User: Which surface does my binder cover? It is a 63-residue minibinder against a peroxiredoxin family protein from Halobacteria.

Target: MDKIGIIVSNENPKSLAMAMNLGHTALASNIEVITYFTFDGLTHLMEGEKDLSAIEPLLDAGMPNPYDLLDQFVADGSDLVSTVACTTTLDMLEWEQEAMDDSVTTKFAGAATFLNEVDDADQVFTF

Starting binder: MEEMIEEFRKELEANPEKLRPFAGVKSPEQLRERVEIMFELFVDVTGSEEKALQFLELQINLS

In silico complex, binder last:
């Protein structure tokens, strides 16, 4: 397996946790990972404090914070990782690109660009 | 689930970077707890125990 796509389309930090579990596993295997944040999932890339209440039991059990995993994913990913903020969603919500956290957002692109980039992917996952 | 937990233990020992969310596990009991919690998370996200098991298997077998 050489390449996967991941779509994160909701704001649930559990969805991000699942996406980051897959993303880190793929990265450690030298698989290219294109992660596309769209609709409510775009909130994971925003600047500012995150609401972790839905995953407090996971954190209490010692599981890592999915937003820390996202930071590590981008920091460790080099040319193998992209985290794409959906420009169509930004436009619909009237949000500025500057509202996105530069440390975890590697690219701004719409659905057409994403589909072209994953056209040769081995699999695409949605969370 | 017992087979799944043993597969995670073997993979974590062989390739700890591949299973970074499980890093720092200190006992068989702690590993079991984390795998079971991860399974429940995957059920909540996918709505399906079958899909959750498939995803756990994918994490072990991805290469």

Model: It covers a mostly helical, hydrophobic patch around target M18, L22, L58 and M63, extending to the strand residues F125 and F127. The target also offers polar N21 and T25 and charged K14 and D76. The binder meets this surface with helices 2 and 3, a loop and its tail. All structures and effects here come from computational prediction, not measurement.

User: State whether the binder mutation E33K is favourable or unfavourable for binding.

Model: Neither; it looks neutral in the prediction. Position 33, in helix 2, only grazes target A61 as either glutamate or lysine, which may be why reversing the charge matters little. The starting binder remains the best design so far.

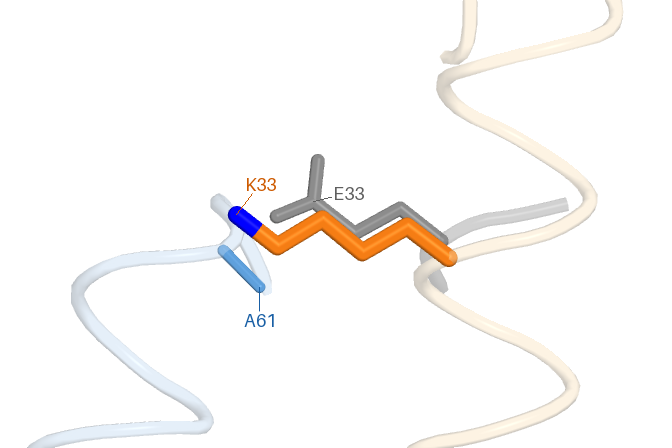
E33K beside target A61, with the old side chain gray, the new one orange and the target's residues blue. Each close-up shows one of several predicted models, with close polar atoms joined by dashes; the description keeps to bonds found in a majority of the models.

User: After I37A+E57Q, does the binder bind the target more or less avidly?

Model: Apparently neither; predicted binding looks unchanged. In helix 2, alanine keeps the isoleucine's contact with target L58, while position 57, in helix 3, has no lasting partner on the target before or after. Neither mutation is carried forward.

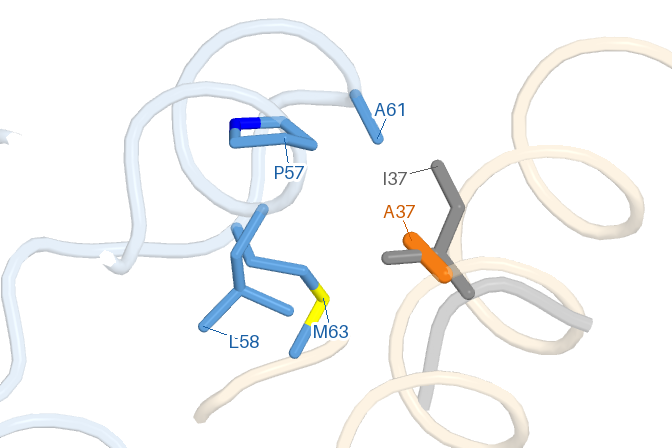
I37A with target P57, L58, A61 and M63.

User: How does P21E+L58F change affinity for the target?

Model: It is predicted to lower it sharply. Binder P21, in the loop, rests against target N21 and P64, and binder L58, in helix 3, against target F125. The double mutant cannot be placed reliably, so there are no new contacts to read, and this round cannot divide the blame. Both are dropped.

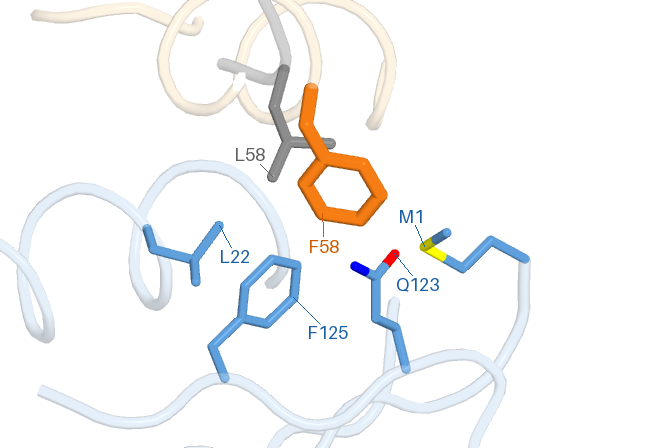
L58F with target M1, L22, Q123 and F125.

User: Could you give me your best estimate of whether F55I strengthens, weakens or preserves binding?

Model: Weakens, by this estimate. From helix 3, binder F55 spans target M18, L22 and F127. Isoleucine no longer reaches target L22, and the binder's tail loses its backbone hydrogen bond to target M1. Although contacts appear elsewhere, the broad ring seems to fill this site better than a short, branched chain. F55 stays.

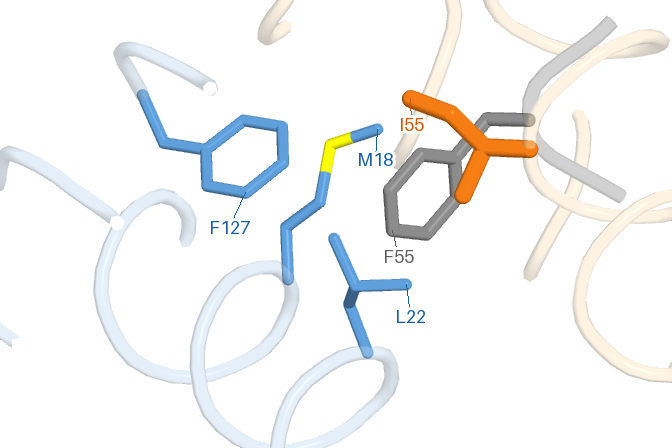
F55I with target M18, L22 and F127.

User: Is it true that L58F alone would leave binding unaffected?

Model: No, binding is expected to drop. Phenylalanine keeps the leucine's contact with target F125 and adds target M1 and L22, but binder F55 loses its hold on target L22. The larger ring may crowd its neighbour, so leucine stays. The loss is milder than with P21E+L58F, suggesting that P21E contributes there.

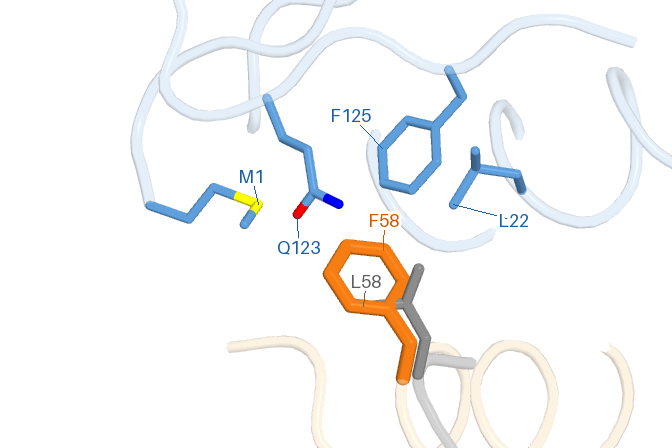
L58F with target M1, L22, Q123 and F125.

User: Say whether F55M+L62F hurts or helps binding.

Model: It hurts badly, according to the prediction. Binder L62, in the tail, nestles among target M1, T25, A26 and I31. A ring might be too bulky there, and methionine gives up the flat face that binder F55 presents to target M18, L22 and F127. With no dependable structure for the mutant, neither explanation can be singled out. The pair is discarded.

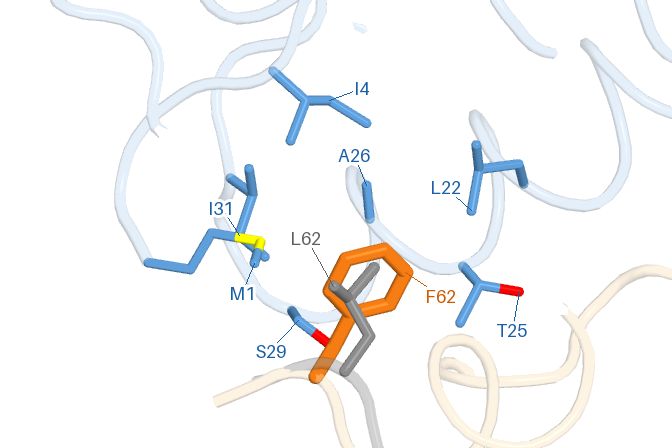
L62F with target M1, I4, L22, T25, A26, S29 and I31.

User: Is T46V favourable or unfavourable for binding?

Model: Favourable, as modelled. This helix 2 position touches target M18 before and after. Valine has nearly threonine's shape, with a methyl replacing the hydroxyl, which plausibly suits the nonpolar methionine better. Binder F22 also gains contact with target M63, and binder Q59 a hydrogen bond to target T25. T46V joins the best design so far.

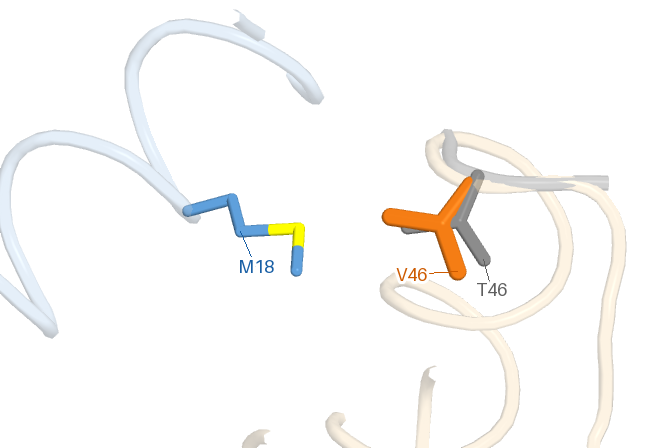
T46V beside target M18.

User: After V46L+L58F, does that design bind more or less avidly?

Model: Less avidly, the prediction suggests. Leucine at 46 keeps target M18 and reaches target F127, while phenylalanine at 58 again adds target M1 and L22. Elsewhere, binder F22 loses target M63 and binder R20 loses target L69. Since L58F is unfavourable alone, the effect of V46L remains unclear. Neither is kept.

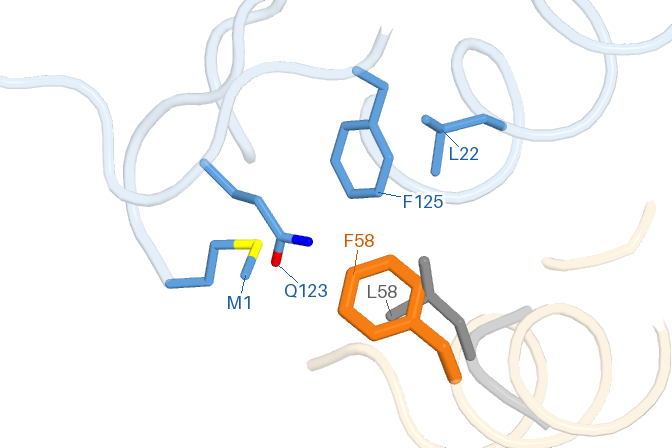
L58F with target M1, L22, Q123 and F125.

User: How does P21E by itself change affinity?

Model: It probably lowers it, and the computed drop is large. The loop proline lies against target N21 in the best design so far, whereas the glutamate variant finds no convincing placement. Proline may hold the loop in shape, and glutamate would both loosen it and bring charge near a largely nonpolar surface. P21 stays.

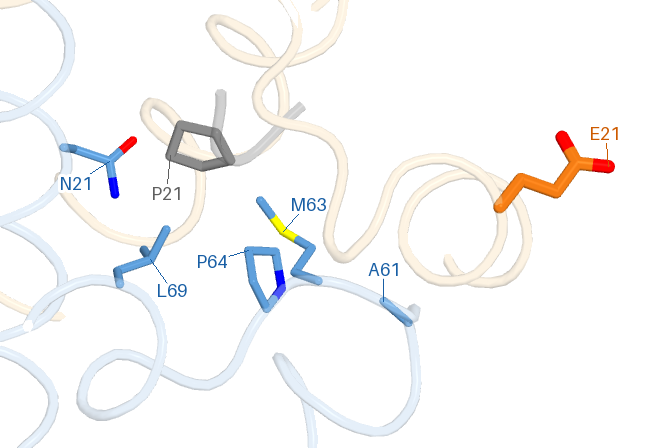
P21E laid onto the earlier design's pose, with target N21, A61, M63, P64 and L69.

User: What is your best estimate for M38A+F42Y: does it strengthen, weaken or preserve binding?

Model: Strengthens, by this estimate. Both positions are in helix 2. Alanine at 38 gives up the methionine's contacts with target N21 and M63. Tyrosine at 42 keeps the ring against target M18 and turns a packing contact with target N21 into a hydrogen bond. Trimming the methionine may make room for the hydroxyl, but the credit belongs to the pair. Both are carried forward with T46V.

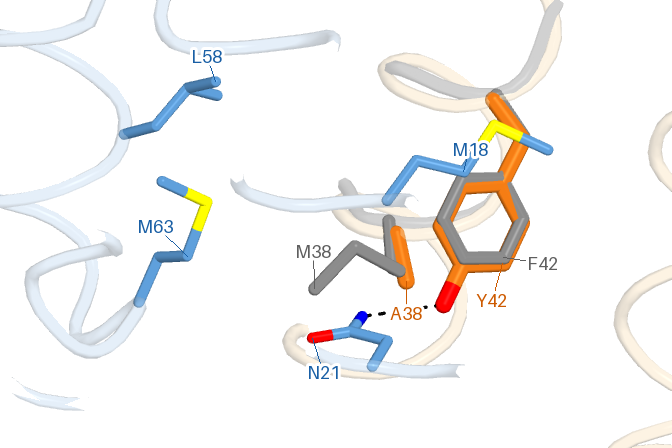
M38A+F42Y with target M18, N21, L58 and M63.

User: Is it true that I37A would leave this design's binding unaffected?

Model: No, predicted binding rises. Alanine lets go of target A61 but still touches target L58. Meanwhile binder P21 gains target P64, and binder F22 and R34 both gain target M63, as though the smaller side chain lets its surroundings settle closer.

The same mutation looks neutral alongside E57Q in the starting binder, so its benefit may depend on the intervening mutations, or E57Q may mask it. I37A joins the best design so far.

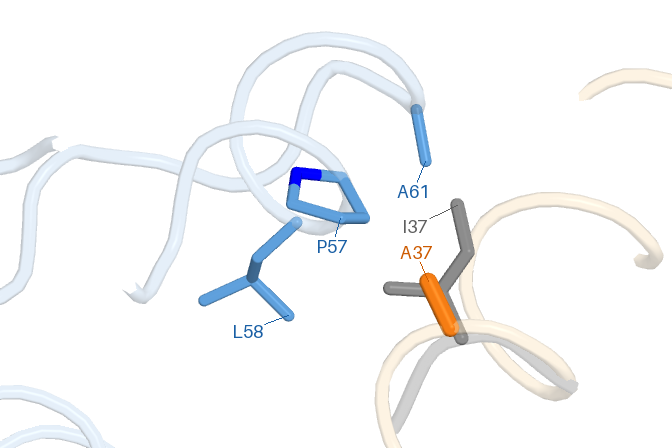
I37A with target P57, L58 and A61.

User: Say whether R20T+Y42M hurts or helps binding.

Model: It hurts, by a wide predicted margin. Binder R20, in the loop, lies along target H24 and forms a salt bridge with target D76, while binder Y42 engages target M18 and N21. The mutant's placement is uncertain, but threonine cannot form that salt bridge, and methionine lacks both ring and hydroxyl. Either loss could matter, and both mutations are dropped.

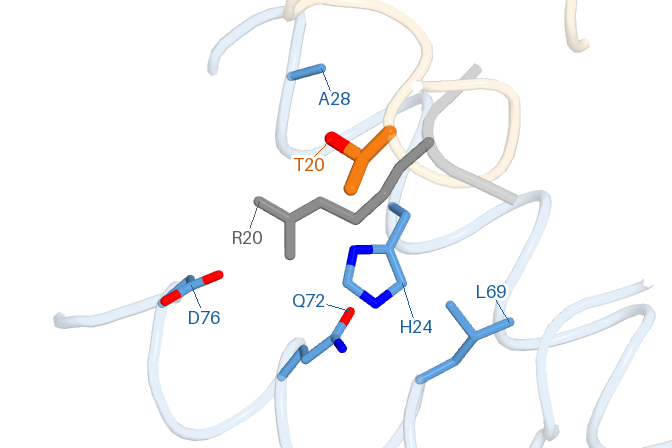
R20T with target H24, A28, L69, Q72 and D76.

User: State whether L58F is favourable or unfavourable in the current design.

Model: Unfavourable, by the prediction. Binder L58 already touches target L22 and F125, and phenylalanine keeps both while adding target M1. No contact is lost, so the contacts do not explain this result, and displacing binder F55 cannot be the general reason. Leucine stays.

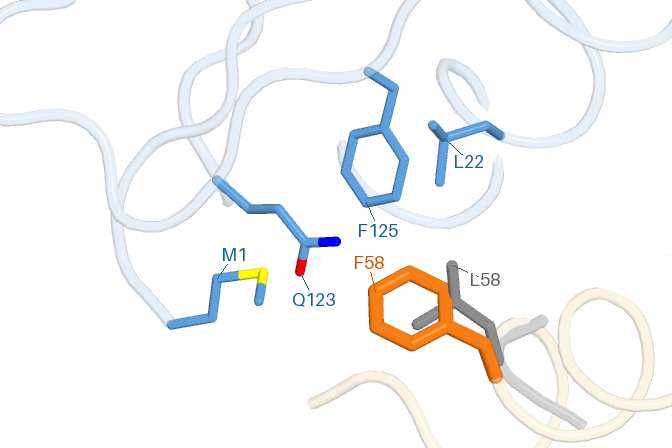
L58F with target M1, L22, Q123 and F125.

User: After E17K+R20D, does the binder bind more or less avidly?

Model: Far less avidly, it seems from the modelling, with no trustworthy bound arrangement. Binder E17, in the loop, only brushes target H24 and A28. Aspartate at 20 would replace the salt bridge to target D76 with two like charges. Both rounds that remove the arginine fare badly, which points to its importance, though neither changes it alone. The pair is set aside.

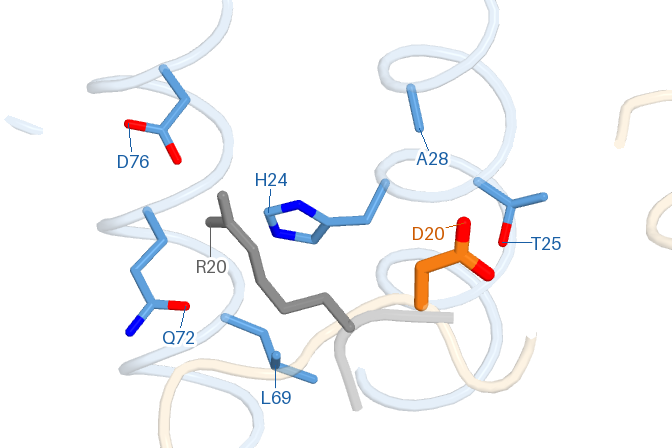
R20D with target H24, T25, A28, L69, Q72 and D76.

User: How does Q59H change affinity?

Model: It probably leaves it unchanged, going by the prediction. In helix 3, glutamine only skims target N21 and T25, whereas histidine presses against the first and hydrogen-bonds to the second. Binder F55 also trades target L22 for F125. The new contacts bring no evident net gain, so Q59 stays.

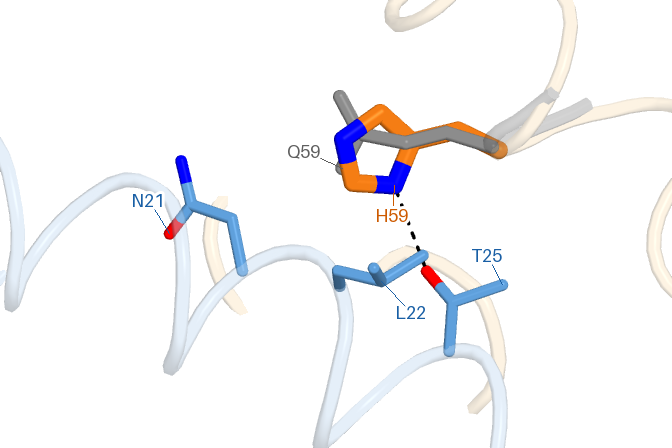
Q59H with target N21, L22 and T25.

User: Could you estimate whether K18T+A37F strengthens, weakens or preserves binding?

Model: Weakens greatly, by this estimate. In the loop, threonine at 18 keeps the backbone hydrogen bond to target T25, but its packing shifts from that residue to target A28. Phenylalanine at 37 reaches target P57 and M63 as well as L58. Elsewhere, binder L41 loses target A17, binder L62 loses target A26, and the tail's hydrogen bond to target M1 disappears. The ring may wedge the binder out of position, though K18T could also be responsible. Neither is kept.

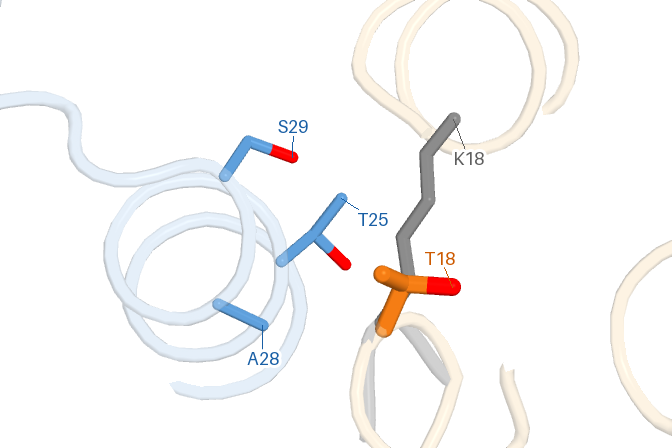
K18T with target T25, A28 and S29.

User: Which design is best overall?

Model: The one carrying I37A+M38A+F42Y+T46V, which is predicted to bind far better than the starting binder and has a confidently modelled interface.

Its sequence: MEEMIEEFRKELEANPEKLRPFAGVKSPEQLRERVEAAFELYVDVVGSEEKALQFLELQINLS

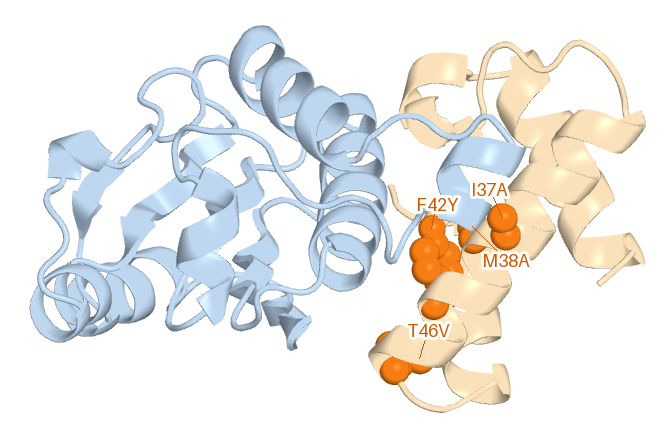
The whole final complex, with the target pale blue, the binder pale orange and the side chains that differ from the start as orange spheres.

User: What does this target want from a binder?

Model: The predictions favour closely fitting hydrophobic side chains around target M18, supplied by binder Y42, V45, V46 and F55. Valine does better than threonine at 46, and phenylalanine better than isoleucine at 55. Binder leucines extend the patch: L41 against target K14, A17 and L58, binder L58 against target L22 and F125, and binder L62 around target A26. Helix 2 does best with small residues at 37 and 38, in combination with a tyrosine at 42 that hydrogen-bonds to target N21.

Around this core, the favoured design keeps proline at binder position 21 and salt bridges from binder R20 to target D76 and from binder D44 to target K14. It also keeps hydrogen bonds from binder K18, R34 and S63 to target T25, G62 and M1, respectively, although none of these polar links is tested alone.

The predictions argue against glutamate at binder position 21 and phenylalanine at 58. Less certainly, because the evidence comes from paired mutations, they discourage replacing R20 or putting rings at 37 and 62. A larger side chain that touches more of this target does not necessarily improve predicted binding.